# Reading a Charged Helix: How Antibody Edits Play Out Against a RelE/ParE Toxin

A lysine stands out on this target: it sits beside an arginine on a helix that also carries acidic and greasy side chains, so a binder here meets both charges and oil within a short stretch. The target is a type II toxin-antitoxin system RelE/ParE family toxin from Chitinophagaceae, possibly one domain of it. Toxins of this family are normally held in check by a partner antitoxin. The binder is an antibody Fv, a heavy and a light variable domain.

Target sequence: MSYKIEFHPEALKEIQESYSWYEDRSAGLGKRFIEAIDYRLSLILNDPERYPKKKASYREISIHIFPYIIIYEILKKEKIILVYYVFHMKKNPKRKFRRSSK

Starting binder: VH: QVQLKQSGAELVRPGASVKLSCKASGYRELTPIMNWLKKRPGQGLEWIARIFGIIGSVYYNENFKDKATLTAEKSSSNVYMQLSSLTSEDSAVYFCARYLQTARFYYGTTLEVWGTGTTVTVSS VL: DIVMTQSQKFMSTSGGDRVSITCKTSQNAFQNIAWFQQKPGQSPKLLIYSFGTRHTGVSDRFTGSGSGTEFIFTISYAQSEDLADYFCHQNEGDPLTFGAGTKLELK

Computed backbone of the complex, before any changes:
């Protein structure tokens, strides 16, 4: 059974806000931002355990050409990859761990 | 190789709605980034919208935001476009098309893979 | 919106000649220009992307060039299988836009 990706609601909001910000700077830049996220997520889907745990059960992957990271967890029993954050690397690191899957 | 299979031709009456499908098949890609386009005879292609299949976000051409609605099925590789309040101006061939999302740098990528097209005919 | 203008609606060939099609953009597309071929009843086929890069399997008879707001697609010696519609496309910004096309015909 293949994994599927689910998003914490705040992660979707972060994606949309960042998209709007980039589009305001240059038409098409937000499109490229979303494409970069989608590509990194597709790598996770193809090999969910490829990237090591960074803290507790959480994993990180950098978005290739944007200064953002994706923070996620693999829920093996449910076959779900749960994305908690898509946020800018310069934001407060402690915010990375305030959310819960439950 | 990624292939895009589109649903069959539609003959519909004005005022109705129609739901077109596009199924991506091929190696390990379930719901890719999918674009929908309209082609009328003697006119250039018009871009309708793009759905980011994994994220679920949809971005519409302003001219189509009240006409088209894109959705994706996460459990299958199906992407759908519903066209509402059909008129004769909606009679066209509709294509789904996608980028090949394997490049490390996505600059320079473009609509590499195209569906077979679905002809919609709105007759009074 | 980035408007893509192909001023030539039709081009004629007797076979073996060079055909060039121009696409002008209303603003800088930053080389994110592609060229497509479409035959009647078929889906578009990608020939050139990034203004001058041939897609895999495309004959070296097809070339793309240009810069800024003016791009040129060239068939070095036209053959009967090249009779089709050709149109440019920009993937720099939304909405994605296309030229109206140039139909290559026998004279």
């Amino acid at each position: 059974m293949s994994y599927k990706i689910e998003f914490h609601p705040e992660a979707l909001k972060e994606i949309q806000e960042s998209y709007s910000w980039y589009e305001d700077r240059s038409a098409g830049l937000g499109k490229r931002f979303i494409e970069a996220i989608d590509y990194r997520l597709s790598l996770i889907l193809n090999d969910p355990e490829r990237y090591p745990k960074k803290k507790a059960s959480y994993r990180e992957i950098s978005i290739h050409i944007f200064p953002y990271i994706i923070i996620y967890e693999i829920l093996k029993k449910e076959k779900i990859i749960l994305v908690y954050y898509v946020f800018h690397m310069k934001k407060n690191p402690k915010r990375k761990f305030r959310r819960s899957s439950k | 190789q990624v292939q895009l299979k589109q649903s069959g031709a539609e003959l519909v009456r004005p005022g109705a709605s129609v739901k077109l499908s596009c199924k991506a098949s091929g190696y390990r890609e379930l719901t890719p980034i999918m674009n929908w386009l309209k082609k009328r005879p003697g006119q250039g292609l018009e871009w309708i919208a793009r759905i980011f299949g994994i994220i679920g976000s949809v971005y519409y051409n302003e001219n189509f935001k009240d006409k088209a609605t894109l959705t994706a099925e996460k459990s299958s590789s199906n992407v759908y476009m519903q066209l509402s309040s059909l008129t004769s101006e909606d009679s066209a061939v509709y294509f789904c098309a996608r980028y090949l999302q394997t490049a490390r740098f996505y600059y320079g990528t473009t609509l590499e893979v195209w569906g077979t097209g679905t002809t919609v005919t709105v007759s009074s | 919106d980035i408007v893509m203008t192909q001023s030539q609606k039709f081009m004629s060939t007797s076979g073996g000649d060079r055909v060039s099609i121009t696409c002008k953009t209303s603003q800088n597309a930053f080389q994110n220009i592609a060229w497509f071929q479409q035959k009647p009843g078929q889906s578009p086929k990608l020939l050139i992307y990034s203004f001058g890069t041939r897609h895999t399997g495309v004959s070296d008879r097809f070339t793309g060039s240009g810069s800024g707001t003016e791009f040129i697609f060239t068939i070095s010696y036209a053959q009967s299988e090249d009779l089709a519609d050709y149109f440019c496309h920009q993937n720099e910004g939304d909405p994605l836009t296309f030229g109206a096309g140039t139909k290559l015909e026998l004279k």

The lysine is K31 and its neighbor is R32. Nearby on the target lie the acids E35 and D38 and the greasy I34, I37 and L41. Binder residues carry the prefix H: or L: for heavy or light chain; residues without a prefix belong to the target. Numbering runs sequentially along each chain, so it may differ from antibody schemes.

All structures and outcomes here are computed, not measured, and whether any of these designs really binds is unknown. Each trial is compared with the baseline, the best design so far. At first that is the starting binder, for which the model finds no arrangement on the target that it trusts.

## Heavy-chain loops H2 and H3

Trial 1 makes one edit, I to L at position H:55, in the second heavy-chain loop (H2). It is predicted to impair binding, so the baseline stays. Both side chains are greasy and equal in size, differing only in where they branch. Neither design has a trusted pose, so the contacts cannot say why the swap matters.

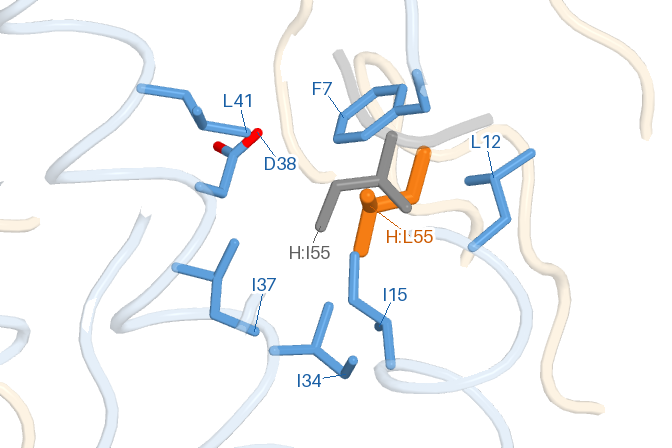
Isoleucine (gray) and leucine (orange) at H:55, with target residues including F7, I37 and L41 in blue. In every panel, a dashed line is a polar contact in that particular model; a bond that most other predictions lack is treated as absent in the text.

Trial 2 turns to the third heavy-chain loop (H3) with the edit Q to Y at position H:101. The change is predicted to impair binding and is not kept. A flexible polar amide gives way to a bulky aromatic ring. The ring may be too large for its surroundings, but without a reliable pose before or after, that remains a guess.

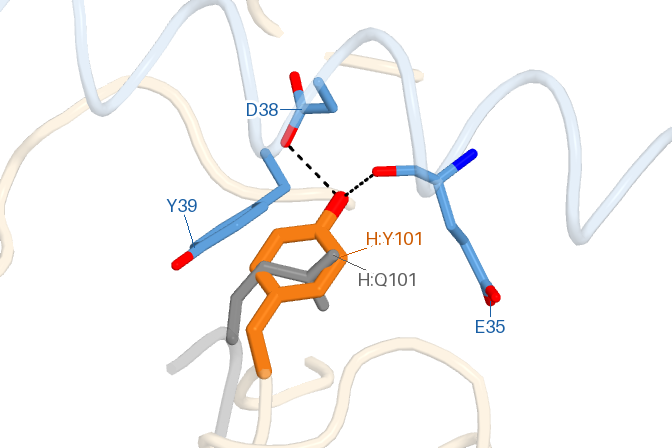
The edit Q to Y at H:101, drawn with target residues E35, D38 and Y39.

In trial 3 the edit is Y to N at position H:99, also in H3. Predicted binding is again worse than the baseline's, and the tyrosine stays. Asparagine is smaller and has no ring, so it offers less surface for packing. That loss may contribute, though no dependable contacts exist on either side of the comparison to show it.

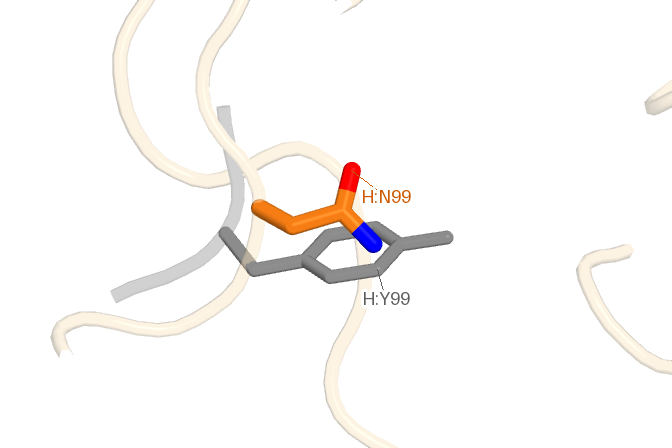
The edit Y to N at H:99, with the old binder laid onto the new pose and no target residue close enough to draw.

Trial 4 removes a single hydroxyl: Y to F at position H:59, in H2. Even this small edit is predicted to impair binding, and the baseline is unchanged. Phenylalanine keeps the ring but cannot form the hydrogen bonds a tyrosine hydroxyl can. The hydroxyl may therefore be useful here, but the model places neither version confidently enough to reveal a partner for it.

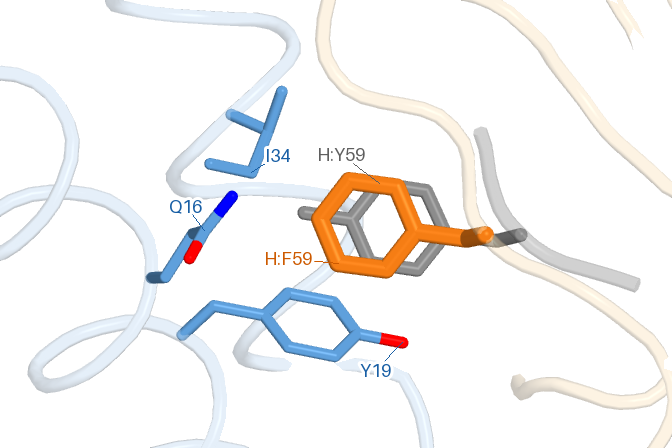
The edit Y to F at H:59, near target residues Q16, Y19 and I34.

Trial 5 combines two edits in H3, Y to G at position H:106 and Y to G at position H:107. Together they are predicted to impair binding, and neither is carried forward. Two aromatic side chains vanish, leaving less surface to pack and a more flexible loop, which is a plausible cost. The pair was changed at once, so the blame cannot be divided, and no trusted pose is available to help.

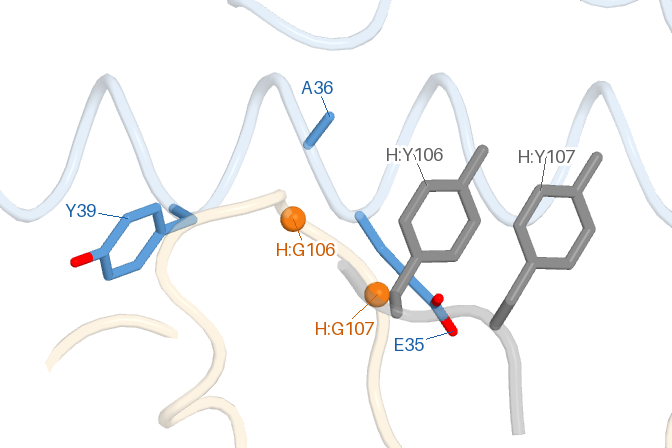
The edits Y to G at H:106 and H:107, with the old binder laid onto the new pose beside E35, A36 and Y39.

## The light-chain loop L3 and the tip of H3

Trial 6 moves to the third light-chain loop (L3), where the edit is N to S at position L:91. It is predicted to impair binding, and asparagine remains. Serine is polar too, but shorter and without the amide group, so it has less reach. Whether reach is the reason cannot be read from the models, which are uncertain for both designs.

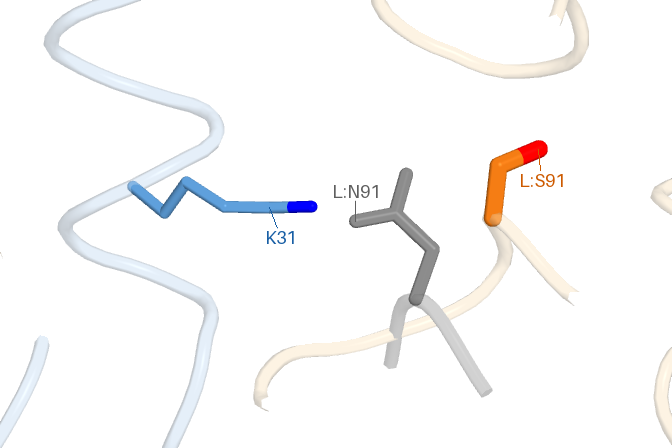
The edit N to S at L:91, shown with target residue K31.

Trial 7 returns to H3 with one edit, Y to D at position H:106. The result is a predicted impairment, and the baseline still stands. Aspartate swaps a large aromatic ring for a short, negatively charged group. Losing the ring is a reasonable suspect, since glycine at this position also did poorly, though alongside a second edit. No reliable contact confirms it.

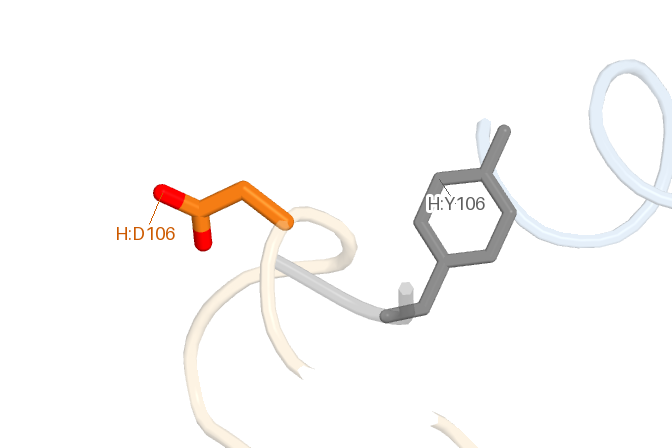
The edit Y to D at H:106, with the old binder laid onto the new pose and no target residue near enough to draw.

## The first heavy-chain loop, H1

Trial 8 edits L to N at position H:30, in the first heavy-chain loop (H1). This one is predicted to improve binding, and it becomes the new baseline. The starting design had no trusted pose; the edited one does, and in it H:N30 just grazes S42. A polar side chain may suit a spot beside a serine better than a greasy one, but so faint a touch explains little of the gain.

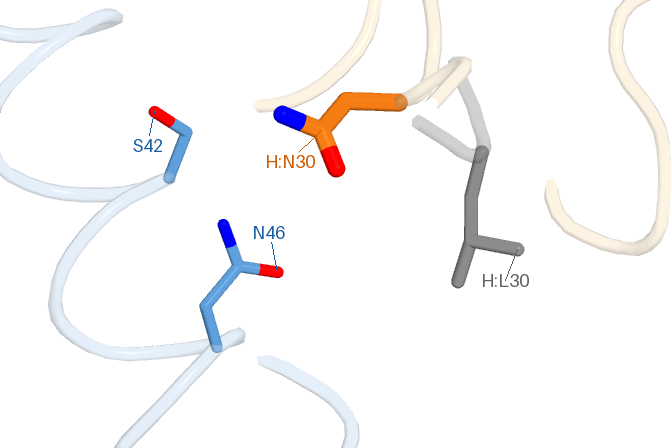
The edit L to N at H:30, near target residues S42 and N46.

Trial 9 builds on that design with P to R at position H:32, also in H1. It is predicted to impair binding severely, so the proline is retained. H:P32 makes no lasting contact with the target, and once arginine replaces it the model loses its confident pose altogether. Arginine is longer, charged and less rigid than proline, so the edit may disturb the loop itself rather than remove a contact.

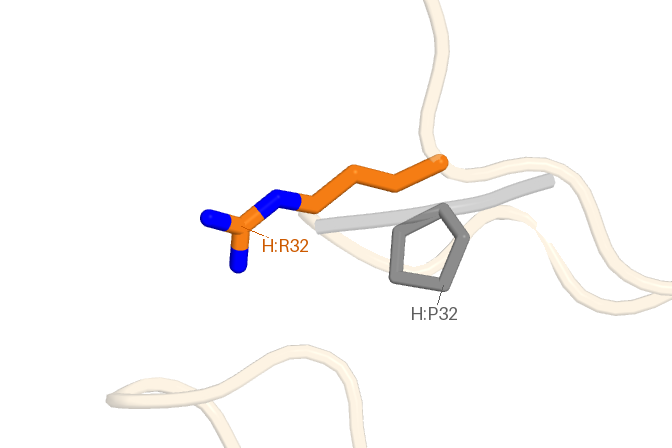
The edit P to R at H:32, with the variant laid onto the earlier design's pose and no target residue close enough to draw.

## H3 and H2 beside the charged helix

Trial 10 repeats an earlier edit on the newer baseline: Q to Y at position H:101. It is predicted to impair binding, this time by a wide margin, and is set aside. H:Q101 has no steady contact with the target, yet the tyrosine version has no trustworthy pose. With no contact to lose, the added bulk is the likelier problem, which also fits the earlier result.

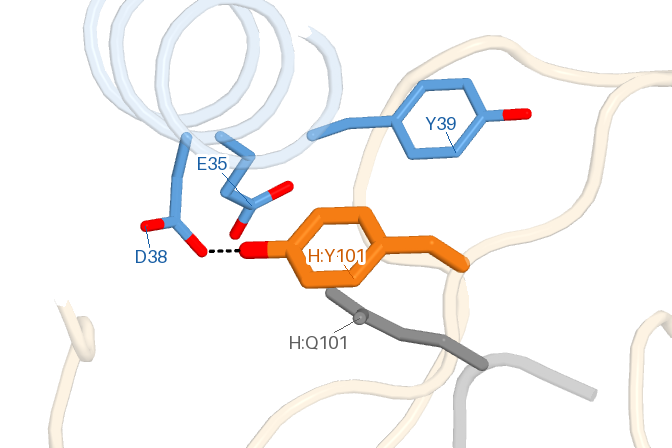
The edit Q to Y at H:101 on the newer baseline, with E35, D38 and Y39.

Trial 11 edits R to G at position H:50, at the start of H2. Binding is predicted to be badly impaired, and arginine stays. In the baseline, H:R50 packs against K31 even though both are positively charged; with glycine, the confident pose is gone. The long side chain's packing seems to be worth more than the repulsion costs, since glycine removes both and the prediction falls sharply.

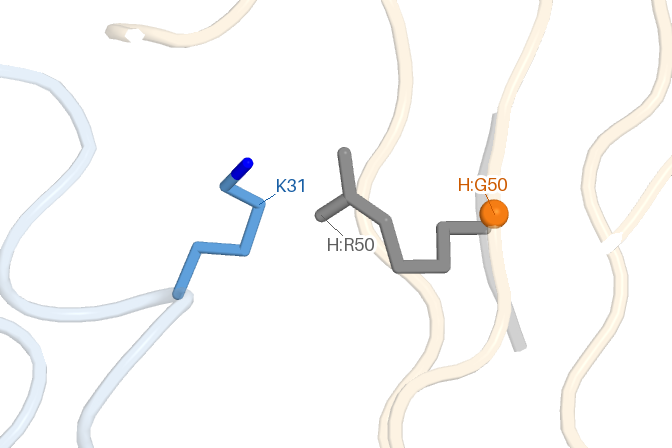
The edit R to G at H:50, with the variant laid onto the earlier design's pose beside K31.

## L3 against a target loop

Trial 12 makes the edit G to V at position L:93. It is predicted to improve binding by a large step, and valine joins the baseline. Glycine there has no steady contact, whereas L:V93 packs on A27 in a target loop. A small greasy side chain probably suits the small, greasy alanine. Other contacts shift as well: H:I55 now packs on L41 and H:Y106 on I65, while H:Y59 gives up a hydrogen bond to Q16 and L:N91 gives up one to K31. The gain in packing appears to outweigh those losses.

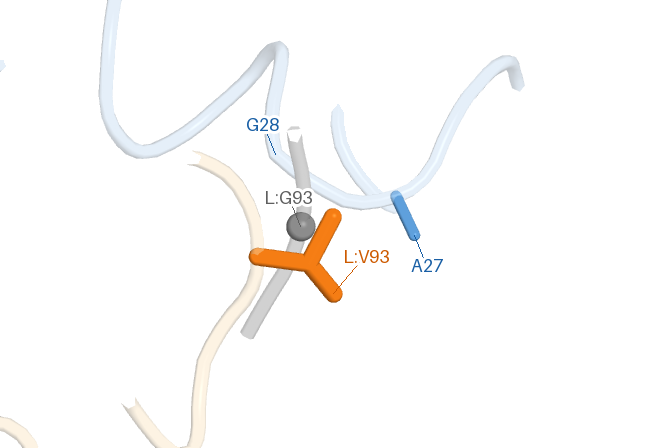
The edit G to V at L:93, beside target residues A27 and G28.

## H3 and H1 around the helix

Trial 13 pairs two H3 edits, Y to D at position H:99 and G to Q at position H:108. Predicted binding is essentially unchanged, and the baseline is kept. H:Y99 had packed on E35 and hydrogen-bonded to it; aspartate has no steady contact, perhaps because two acids repel. H:Q108 only brushes R32. Elsewhere H:Y59 gains a hydrogen bond to Q16, while H:Y106 loses its packing on I65. These changes may roughly cancel, and the pairing hides what either edit does alone.

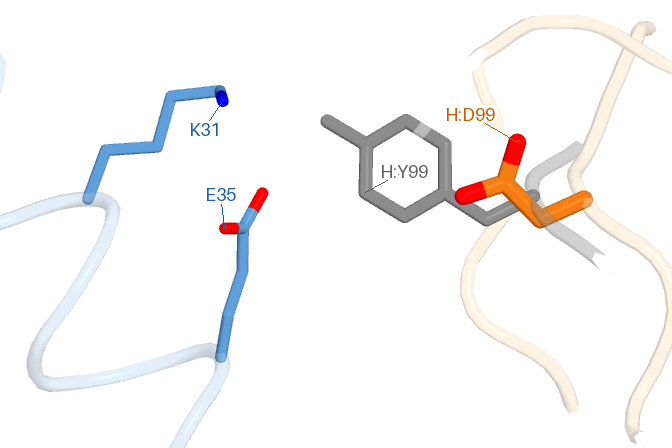
The edit Y to D at H:99, with target residues K31 and E35.

Trial 14 tests P to R at position H:32 once more, now with L:V93 present. Binding is again predicted to be severely impaired, so proline holds its place. As before, the proline has no lasting target contact, and the arginine version has no reliable pose. The same outcome on two baselines strengthens the suspicion that a long charged side chain is poorly tolerated here.

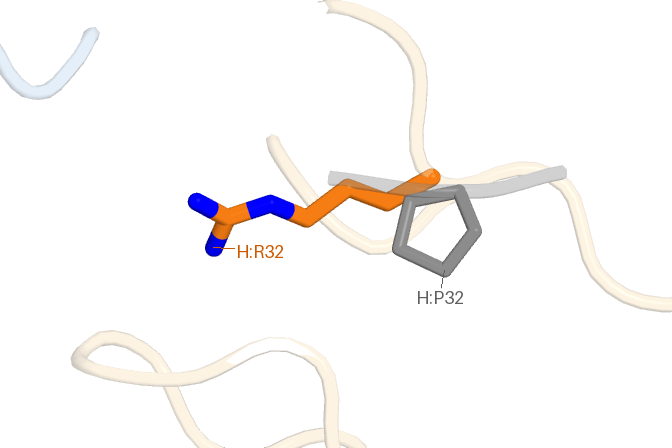
The edit P to R at H:32 on the later baseline, with the variant laid onto the earlier design's pose and no target residue nearby.

Trial 15 stays in H1 with Y to F at position H:27. The prediction is neutral: binding neither improves nor suffers noticeably, and the edit is not adopted. Neither side chain keeps a steady contact with the target, so it is no surprise that losing a hydroxyl here makes little difference.

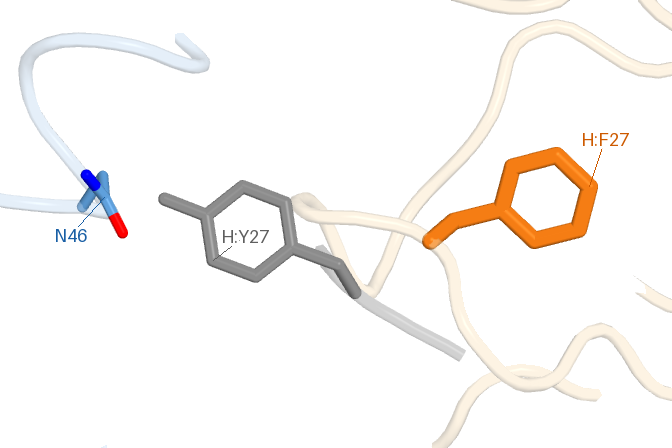
The edit Y to F at H:27, with target residue N46.

## The greasy face of H2

Trial 16 edits Y to V at position H:59. It is predicted to impair binding, and the tyrosine remains. H:Y59 packs on Y19, but the smaller valine, which has no ring, only skims it. H:I55 also loses its packing on L41. Less surface against Y19 is the likely cause. Phenylalanine did poorly here too despite keeping its ring, so the hydroxyl may also count.

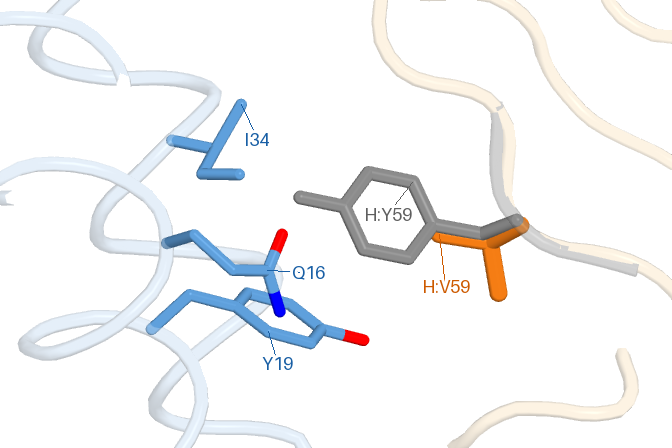
The edit Y to V at H:59, among target residues Q16, Y19 and I34.

Trial 17 joins I to S at position H:54 with N to S at position L:91. The combination is predicted to impair binding drastically, and both edits are dropped. H:I54 packs on I5, L41, S42 and L45, a mostly greasy pocket that a small polar serine would fill poorly. L:N91 hydrogen-bonds to K31 through its backbone, a bond that a side-chain swap need not break. Greasy contact lost at H:54 is thus a plausible main cost, but the trial does not separate the edits, and the variant has no trusted pose.

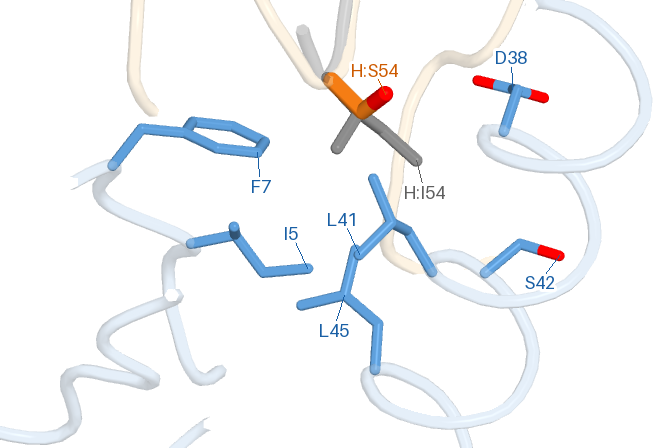
The edit I to S at H:54, with the variant laid onto the earlier design's pose near target residues including I5, L41 and L45.

Trial 18 combines I to L at position H:55 with T to N at position H:102, in H3. The pair is predicted to improve binding, and both edits enter the baseline. H:I55 packs on I37 and L41; H:L55 keeps those contacts and adds F7. H:T102 barely met Y39, and H:N102 has no steady contact at all. The extra greasy contact is the likelier source of the gain, but the edits were never separated on this baseline, and leucine alone did worse on the starting design.

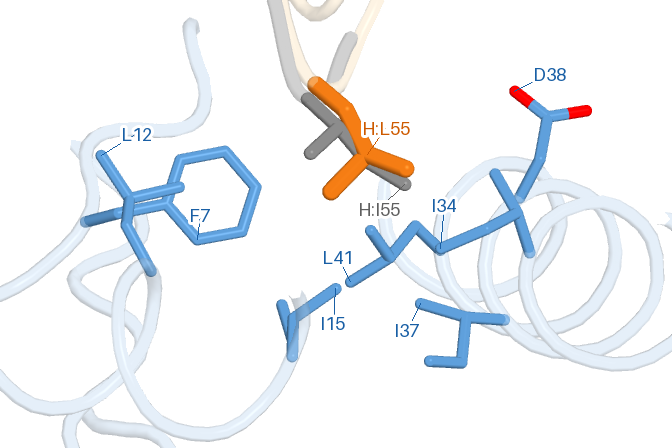
The edit I to L at H:55, with target residues including F7, I37 and L41.

The best design overall is therefore the one from trial 18. It carries N at H:30, L at H:55, N at H:102 and V at L:93, is predicted to bind far better than the starting binder, and has a confident modelled pose.

Best design: VH: QVQLKQSGAELVRPGASVKLSCKASGYRENTPIMNWLKKRPGQGLEWIARIFGILGSVYYNENFKDKATLTAEKSSSNVYMQLSSLTSEDSAVYFCARYLQNARFYYGTTLEVWGTGTTVTVSS VL: DIVMTQSQKFMSTSGGDRVSITCKTSQNAFQNIAWFQQKPGQSPKLLIYSFGTRHTGVSDRFTGSGSGTEFIFTISYAQSEDLADYFCHQNEVDPLTFGAGTKLELK

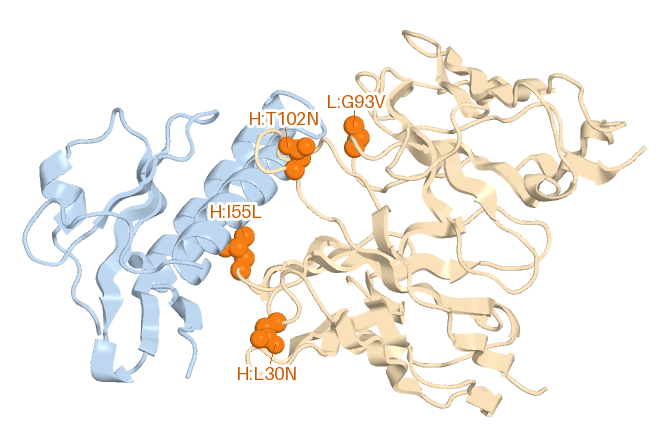
The whole complex, with the target in pale blue, the binder in pale orange and the side chains that differ from the start as orange spheres.

## What this target wants from a binder

The predictions favor a greasy core in H2. H:I54 fills the pocket of I5, L41 and L45, H:L55 covers F7, I37 and L41, and H:F52 rests on I34, E35 and D38. Large greasy side chains suit these spots. Serine at H:54 coincides with a collapse in the prediction, though with a second edit present. Leucine at H:55 depends on context: worse alone at the start, better later beside H:N102.

Around that core, H:59 favors a full tyrosine against Y19 and I34, since both phenylalanine and valine fare worse. H:Y106 packs on A36, Y39 and I65, and neither glycine nor aspartate replaces it well, with the glycine result shared with H:107. H:Y99 reaches K31 and E35, but its worth is less certain: asparagine hurts, while aspartate paired with another edit is neutral.

Charge needs matching, with one exception. In the best design H:R28 pairs with D38, H:K74 with E6 and L:E92 with R32, all sensible opposites, though none was tested by an edit. H:R50 sits near the like-charged K31, yet the predictions favor keeping its long side chain over glycine.

On the light chain, a small greasy residue at L:93 suits A27, and asparagine is the safer choice at L:91, where serine did worse alone.

Finally, positions without steady contacts still matter. The predictions advise against arginine at H:32 and tyrosine at H:101, each of which fails on two baselines, while H:27 tolerates losing its hydroxyl.